# Nanobody recognition of a Pectobacterium acetyltransferase

The target was an acetyltransferase from Pectobacterium parmentieri, possibly a single domain of the full protein. The nanobody's site spanned several of its strands and the neighbouring loops and helices.

Target sequence: MLSYGRTYITCESTGQAIGFIYLHDGHMEALFIYPDYHGQGVGKALVKIALSQYSRLTTDVNEQNTQAVGFYERIGFERVGRSEVDSQGRPYPLIHLRFRQH

Starting nanobody: EVQLVESGGRLVRTGGSLRLSCAASGRTFSIVLVGWFRQAPGKEREVVAAISWRDDNTWHADFVKGRFTISRDNAKNTVYLQMNSLKPEDTAVYYCAAIVPGHSGFGGFPYWGQGTQVTVSS

Structure prediction before any mutation:
């Protein structure tokens, strides 16, 4: 079912999901990849499909997850904000990222 | 914190049905997505289905499509997995897991239940 504003993008191998994105209005709420498939370009492929559907893709990542922050920056996202606490009120800052057009 | 507790796993015969429950507590208003996973002996944990916390937008893996249905009850902060036409290969520990904002970094779901055993006999 295609719902405006919300969608799943899935990557599969041999009929099994190996990763997916969940999106809401151009915001990536989740990016999941089975650990065995990390470092194989699955994340980049999923994000590129999302970019083909949304010109202004955004996401939030815990600041301490430097590998993920680096991943998004290498793809072309830029930091556009920062929150001092996470969604649970804990002192784990979130970096707000947006894909650089052009 | 978000806390998740699964229930409902038991022994059933091939062709039978079973409903699993995943009760969420704590800071549940921050949940974005809940997923059901399973892990059979000697196999890797695999995603079965997912549902958006704020609406009924769902996703199901192809291997369970038409047999399993994910749903939720907003008033009870509970997500369900209705499993029909069960097969011996569905035997596994079933886990629910939740994502909150900030987890788009491939690490997957930060919150997991303890798991509930489903056993499907011949």
């Amino acid at each position: 079912m295609l719902s405006y504003g919300r969608t799943y993008i899935t990557c599969e191998s041999t009929g099994q999901a190996i990763g997916f994105i969940y999106l809401h209005d151009g915001h990536m709420e989740a990016l999941f990849i089975y650990p065995d498939y990390h470092g194989q370009g699955v994340g980049k492929a999923l994000v590129k499909i999302a970019l083909s559907q949304y010109s202004r893709l955004t996401t939030d990542v815990n600041e301490q997850n430097t590998q993920a922050v680096g991943f998004y920056e290498r793809i072309g996202f830029e930091r556009v904000g920062r929150s001092e606490v996470d969604s649970q009120g804990r002192p784990y800052p979130l970096i707000h990222l947006r894909f650089r057009q052009h | 914190e978000v806390q998740l507790v699964e229930s409902g796993g038991r022994l059933v015969r091939t062709g039978g049905s079973l409903r699993l429950s995943c009760a969420a507590s704590g800071r549940t208003f921050s949940i974005v997505l809940v997923g059901w996973f399973r892990q059979a002996p000697g196999k890797e944990r695999e995603v079965v289905a997912a549902i958006s916390w704020r609406d009924d937008n769902t996703w199901h893996a192809d291997f369970v499509k038409g047999r399993f249905t994910i749903s939720r009850d907003n008033a009870k902060n509970t997500v369900y997995l209705q499993m029909n036409s069960l097969k011996p290969e569905d035997t596994a520990v079933y886990y629910c897991a939740a994502i909150v904002p900030g987890h788009s970094g491939f690490g997957g779901f930060p919150y997991w239940g303890q798991g509930t055993q489903v056993t499907v006999s011949s």

At the outset, the binder's CDR2 loop lay against target Arg6, Tyr8 and Tyr22, while CDR1 stretched from those tyrosines to target Gln88. CDR3 reached target Phe32, His38, Asn62 and Phe71. Numbering runs sequentially along each chain and follows no antibody scheme.

All complexes were modelled, so every contact and binding outcome is a prediction rather than a measurement. Each variant was built from and compared with the template, the best design up to that point, and its mutations were kept only if it became the new template.

## CDR3 and the strand face around target Tyr8

The first variant combined I99H and Y111Q in CDR3. Ile99 had rested on target Ala30, and Tyr111 had grazed target Gln88 and Arg90. Predicted affinity fell. His99 hydrogen-bonded to the backbone of target Glu29, but binder Glu1 lost its salt bridge to target Arg90. The new bond may not have repaid that loss and the cost of burying a polar ring.

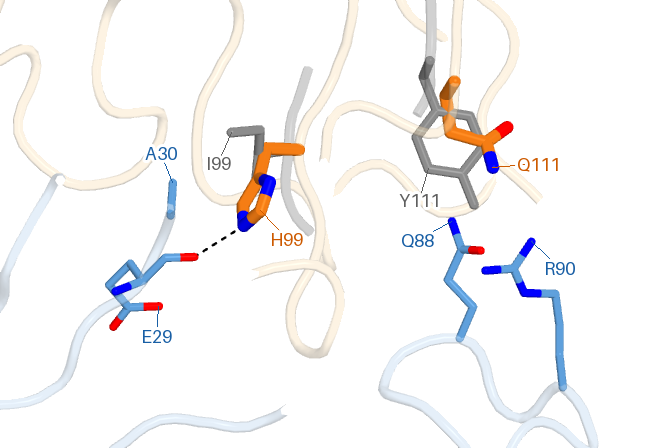
I99H and Y111Q by target Glu29, Ala30, Gln88 and Arg90, with old side chains gray, new ones orange and target residues blue. In every panel, a dashed line is a polar contact in that particular model; a bond that most other predictions lack is treated as absent in the text.

L33V in CDR1 came with W59Y in CDR2. Leu33 had touched target Tyr8, Phe20 and Tyr22, and Trp59 had covered target Tyr8, Thr10 and Ala17. The pair was predicted to bind more weakly. Val33 no longer reached Phe20, nor Tyr59 Thr10, suggesting that the smaller side chains covered this aromatic face less well.

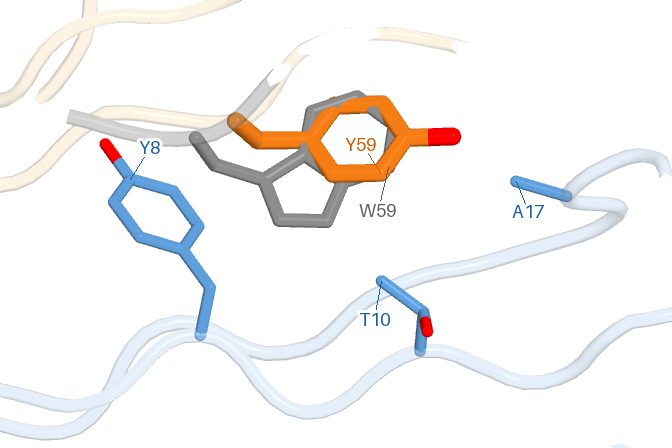
W59Y beside target Tyr8, Thr10 and Ala17.

N57W and S104W replaced two small polar residues. Asn57 in CDR2 had hydrogen-bonded to target Arg6 and Tyr8, and Ser104 in CDR3 to target Thr59, Asp60 and Tyr72. By the model, this variant was less likely to bind. No reliable complex emerged, so crowding by the tryptophans is only a guess.

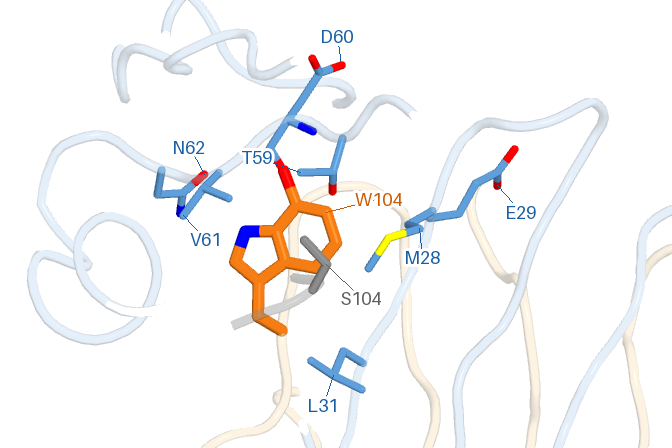
S104W among target Glu29, Leu31, Thr59, Asp60 and Asn62.

T58I in CDR2 and G108A in CDR3 changed residues that had only brushed target Tyr8 and Phe32, respectively. They were predicted to impair binding. Ile58 added no contact, Ala108 held none steadily, and binder Ser52 lost its hydrogen bond to target Tyr22, perhaps through a shift in loop shape.

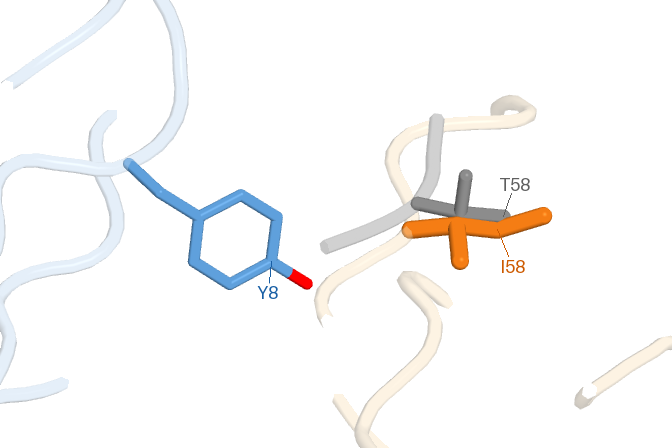
T58I next to target Tyr8.

I51V in CDR2 accompanied G102D and Y111W in CDR3. Gly102 had formed a backbone-to-backbone hydrogen bond with target Asn62, whereas Ile51 and Tyr111 had hardly met the target. The variant was predicted to bind worse. Its placement was uncertain, leaving no contacts to explain why.

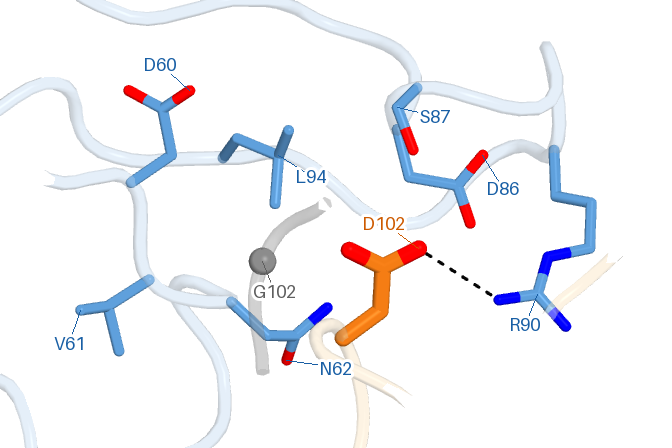
G102D near target Asp60, Asn62, Asp86 and Leu94.

R27L altered a CDR1 arginine that had hydrogen-bonded to the backbone of target Gln88, and W59Q replaced the ring lying over target Tyr8. Predicted affinity dropped. The model settled on no trustworthy arrangement, although losing tryptophan's broad surface plausibly contributed.

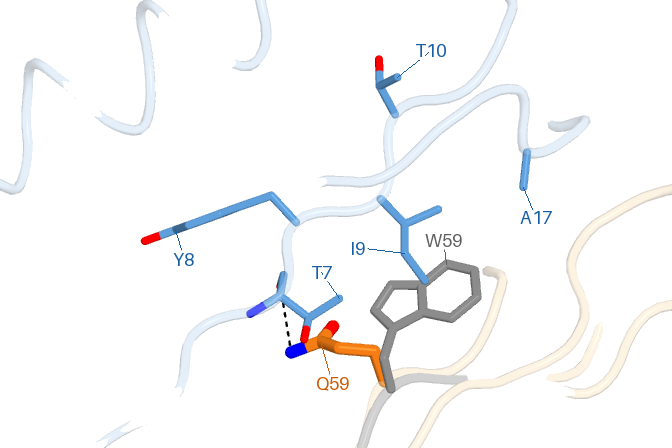
W59Q with target Tyr8, Thr10 and Ala17.

N57I and G102Y changed the binder's hydrogen-bonding partners for target Arg6 and Tyr8 on one side and target Asn62 on the other. Binding became less likely, by the model. The complex was again too uncertain to interpret, and neither mutation could be singled out.

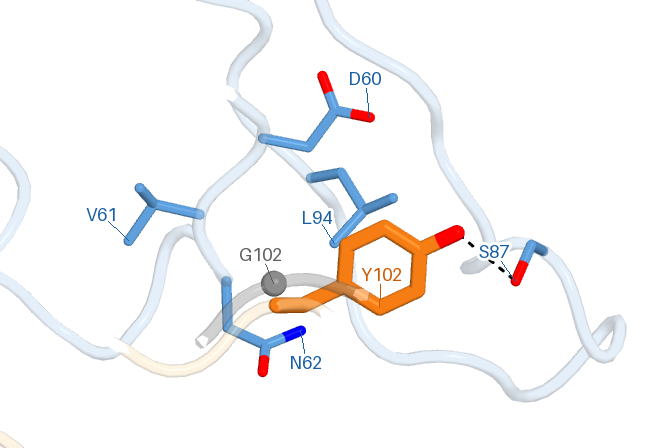
G102Y near target Asp60, Asn62, Ser87 and Leu94.

## The patches around target His38 and Arg6

P101R and F106E put charges into CDR3. Pro101 had leaned on target Ser87, and Phe106 had nestled among target Leu31, Ile33, His38 and Phe71. This variant was predicted to bind more tightly and became the template. Arg101 formed a salt bridge with target Asp60 and touched target Leu94. Glu106 kept most of the old packing and added a hydrogen bond to the backbone of target Gly39. Either new polar pairing could have helped, since both side chains can pack with their stems while bonding through their tips.

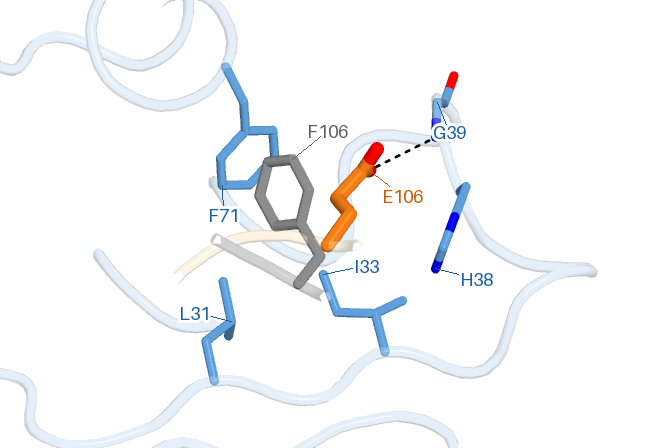
F106E among target Leu31, Ile33, His38, Gly39 and Phe71.

D55Y in CDR2 was paired with H103Q in CDR3. Asp55 had made a salt bridge with target Arg6, and His103 had skimmed target Tyr92. Predicted affinity rose, and both mutations were carried forward. Tyr55 lay against target Leu2 and Arg6 and hydrogen-bonded to the arginine, while Gln103 lightly touched target Asn62 and Asn65. The ring's wider packing may have outweighed the lost salt bridge.

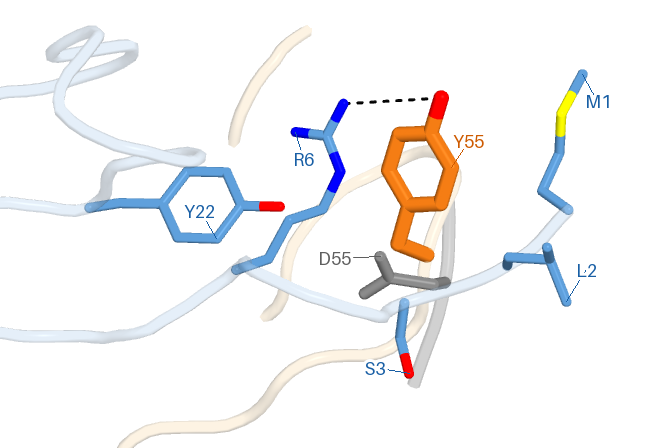
D55Y beside target Leu2, Arg6 and Tyr22.

D56G, N57D and G107N came together. Asp56 had lacked a steady partner, Asn57 had contacted target Arg6, Tyr8 and Tyr22, and Gly107 had grazed target His38. The combination was predicted to improve binding and became the template. Asp57 made a salt bridge to Arg6 and a hydrogen bond to Tyr22, Asn107 bonded to target Gln67, and Gly56 stayed out of contact. Giving Arg6 an acidic partner again, with binder Tyr55 still against it, probably helped, though that effect was not isolated.

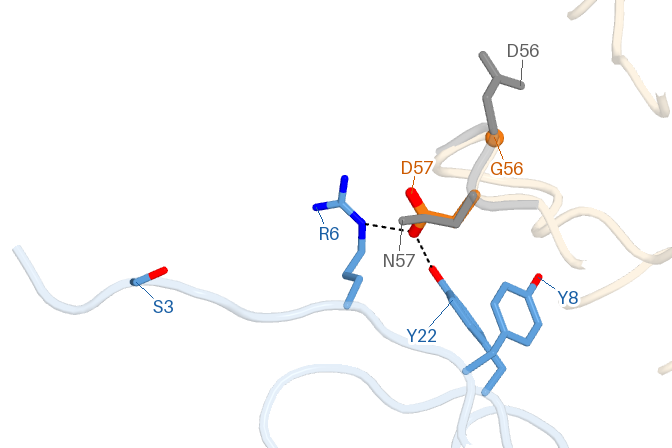
N57D and D56G near target Ser3, Arg6, Tyr8 and Tyr22.

## The aromatic surface from target Phe32 to Tyr22

Q103Y and F109Y placed tyrosines in CDR3. In this template, Gln103 had hydrogen-bonded to target Asn65, and Phe109 had lain against target Phe32. The variant was predicted to bind more weakly. Tyr103 bonded to target Asn62 instead, and Tyr109 lost steady contact, possibly because its hydroxyl suited that nonpolar spot poorly.

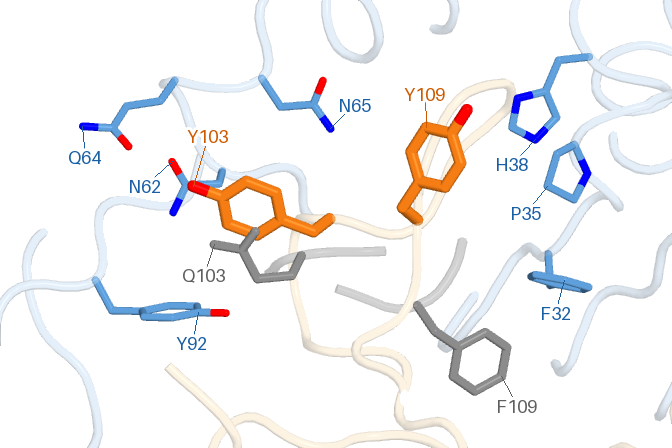
Q103Y and F109Y with target Phe32, His38, Asn62 and Asn65.

S52N and Y55G both fell in CDR2. Ser52 had hydrogen-bonded to target Tyr8 and Tyr22, and Tyr55 had covered target Arg6 and His24. Predicted affinity fell sharply. Asn52 kept the backbone bond to Tyr8 but lost the bond to Tyr22, and Gly55 scarcely reached Arg6. Both losses likely loosened the loop's hold.

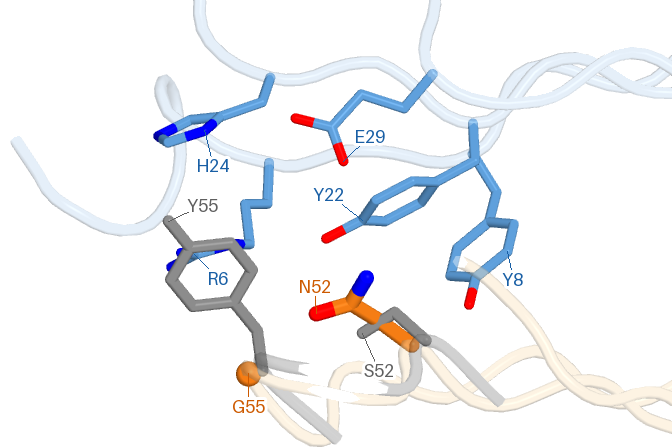
S52N and Y55G by target Arg6, Tyr8, Tyr22 and His24.

F29S and L33P changed CDR1, where Phe29 had touched target Gln88 and Leu33 had spanned target Tyr8, Phe20, Tyr22 and Ala30. This variant was predicted to bind far worse. Ser29 found no stable partner, and Pro33 retained only Ala30. Uncovering the aromatic cluster was a likely cause, and proline may also have strained the backbone.

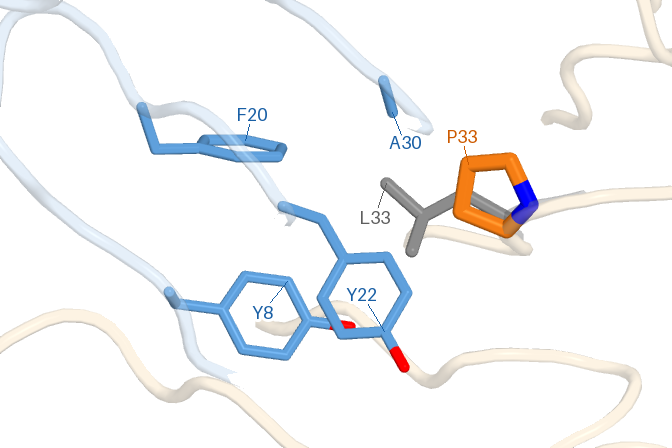
L33P facing target Tyr8, Phe20, Tyr22 and Ala30.

## CDR2 and the middle of CDR3

Y55T, G102Y and E106Y were tried together. Tyr55 had rested on target Arg6 and His24, Gly102 had bonded to target Asn62, and Glu106 to target His38 and Gly39. By the model, binding was much less likely. Thr55 bonded to target Tyr22, Tyr102 packed against target Asp60, Asp86 and Leu94, and Tyr106 bonded to target Gln67. These additions apparently did not offset losses that included the His24 and Gly39 contacts.

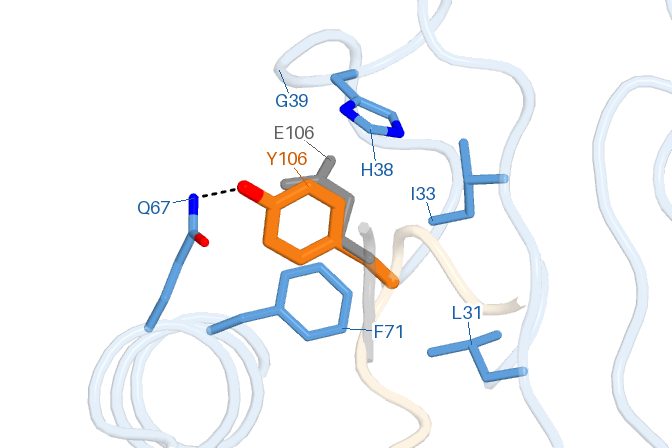
E106Y among target His38, Gly39, Gln67 and Phe71.

Another variant joined D57H to G102Y. Asp57 had paired with the charge of target Arg6, and Gly102 with the backbone of target Asn62. Predicted affinity declined. Tyr102 kept that backbone bond, packed widely and bonded to target Ser87, but His57 gave up the salt bridge. The charge pair may have been worth more than the added surface.

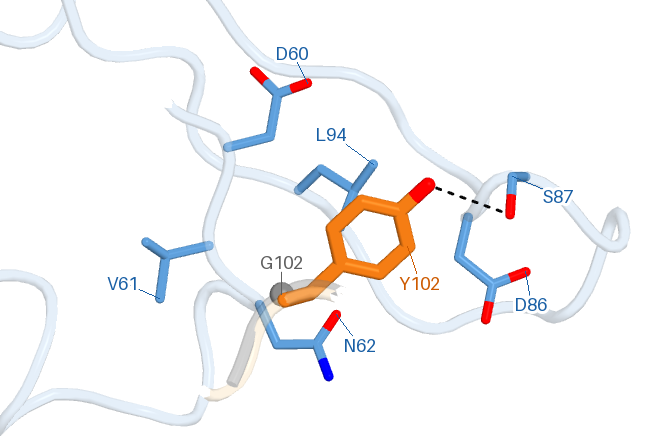
G102Y against target Asp60, Val61, Asn62, Asp86, Ser87 and Leu94.

Y55Q and E106M replaced the ring on target Arg6 and His24 and the carboxylate at target Gly39. They were predicted to impair binding. Gln55 hydrogen-bonded to His24, while Met106 still touched target Phe71 but lost the Gly39 bond. Position 106 seemed to benefit from a good acceptor for that backbone, though losing the ring at 55 could also explain the result.

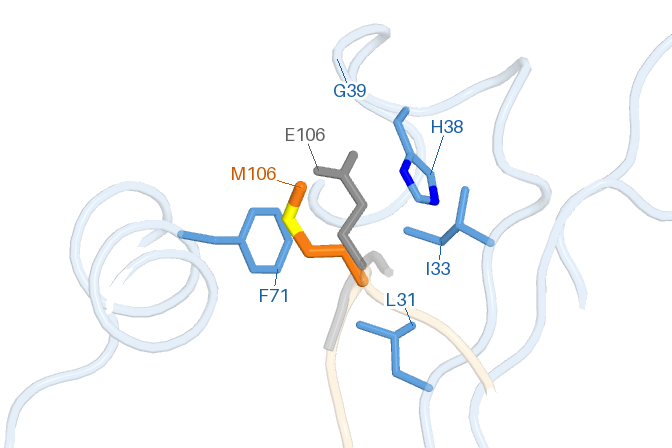
E106M beside target His38, Gly39 and Phe71.

R27W, D57W and G102L put hydrophobic residues into all three CDRs. Arg27 had contacted target Gln88 and Arg90, Asp57 target Arg6, Tyr8 and Tyr22, and Gly102 target Asn62. The variant was predicted to bind much more weakly. It could not be placed with confidence, so the cause remained open, although tryptophan cannot supply aspartate's salt bridge.

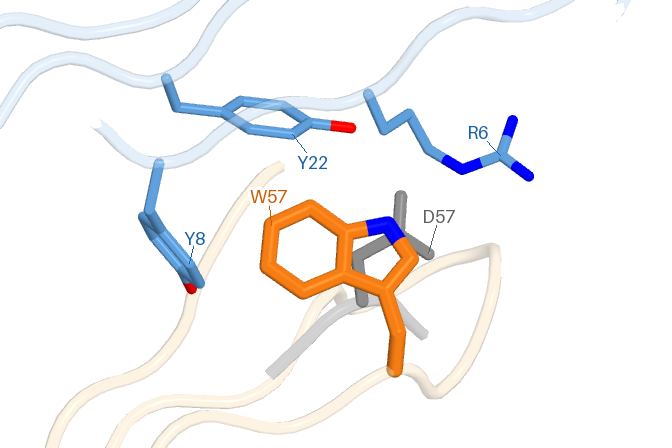
D57W near target Arg6, Tyr8 and Tyr22.

## The strand from target Glu29 to Phe32

V32I in CDR1 came with F109L in CDR3. Binder Val32 had touched target Glu29, and binder Phe109 had met target Phe32. The pair was predicted to bind worse. Ile32 preserved its contact, but Leu109 left Phe32 and only brushed target Pro35 and His38, pointing to lost ring-to-ring packing as the likelier cause.

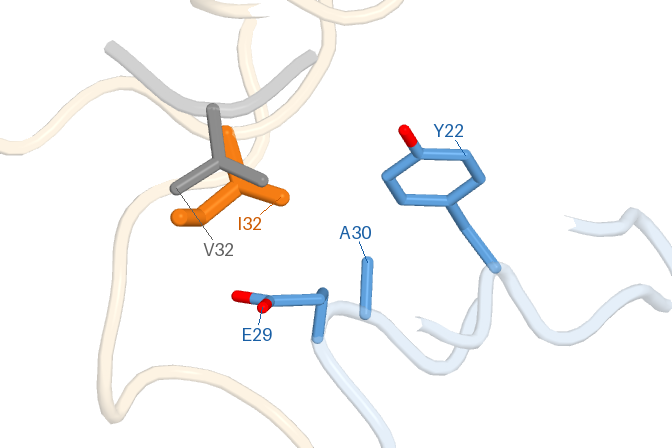
V32I by target Tyr22, Glu29 and Ala30.

I99L, G102S and N107L all lay in CDR3. Ile99 had grazed target Ala30 and Leu31, while Gly102 and Asn107 had hydrogen-bonded to target Asn62 and Gln67, respectively. Predicted affinity dropped steeply. Leu99 packed against Ala30, Leu107 met target Leu31 and Phe71, and Ser102 still bonded to Asn62. However, the Gln67 bond vanished, as did those from binder Ser104 and Glu106 to the backbones of target Leu31 and Gly39. Nonpolar packing was apparently a poor substitute for this network.

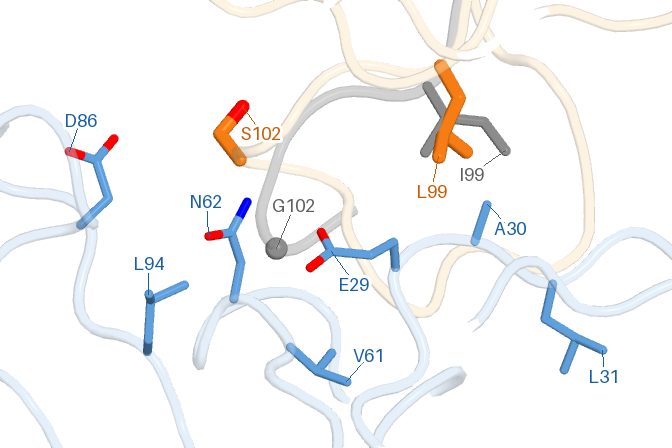
G102S and I99L with target Ala30, Leu31, Asn62 and Leu94.

## The interface as a whole

The best design carried D55Y, D56G, N57D, P101R, H103Q, F106E and G107N. It was predicted to bind far more tightly than the starting nanobody, and its interface was modelled with confidence.

Final nanobody: EVQLVESGGRLVRTGGSLRLSCAASGRTFSIVLVGWFRQAPGKEREVVAAISWRYGDTWHADFVKGRFTISRDNAKNTVYLQMNSLKPEDTAVYYCAAIVRGQSGENGFPYWGQGTQVTVSS

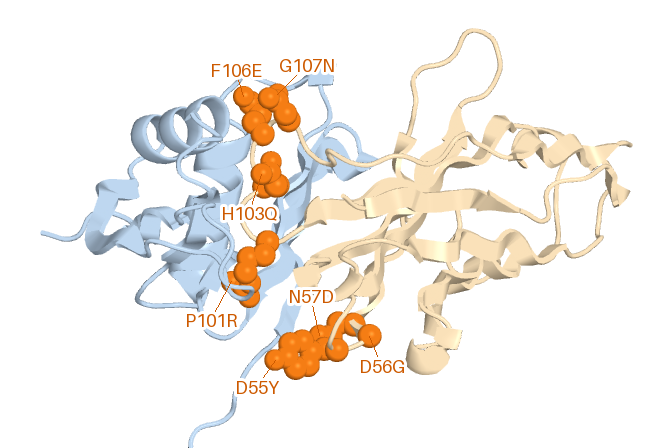
The whole final complex, with the target pale blue, the binder pale orange and side chains that differ from the start as orange spheres.

Because mutations always came in groups, the preferences of single positions are inferences. On the target's aromatic strand face, the predictions favored large hydrophobic residues, binder Leu33 and Trp59, with a small Ser52 bonding to target Tyr22. Around target Arg6, they favored a ring at binder position 55 together with an acid at 57.

In CDR3, they favored Gly102 against target Asn62, Glu106 reaching target Gly39, Asn107 bonding to target Gln67, and Phe109 on target Phe32. The role of binder Arg101 was less clear, as its salt bridge was not among the final contacts.

The predictions argued against shrinking binder residues 33, 55 or 59, placing bulky uncharged residues at 57, adding a side chain at 102, or trading CDR3's hydrogen bonds for hydrophobic bulk.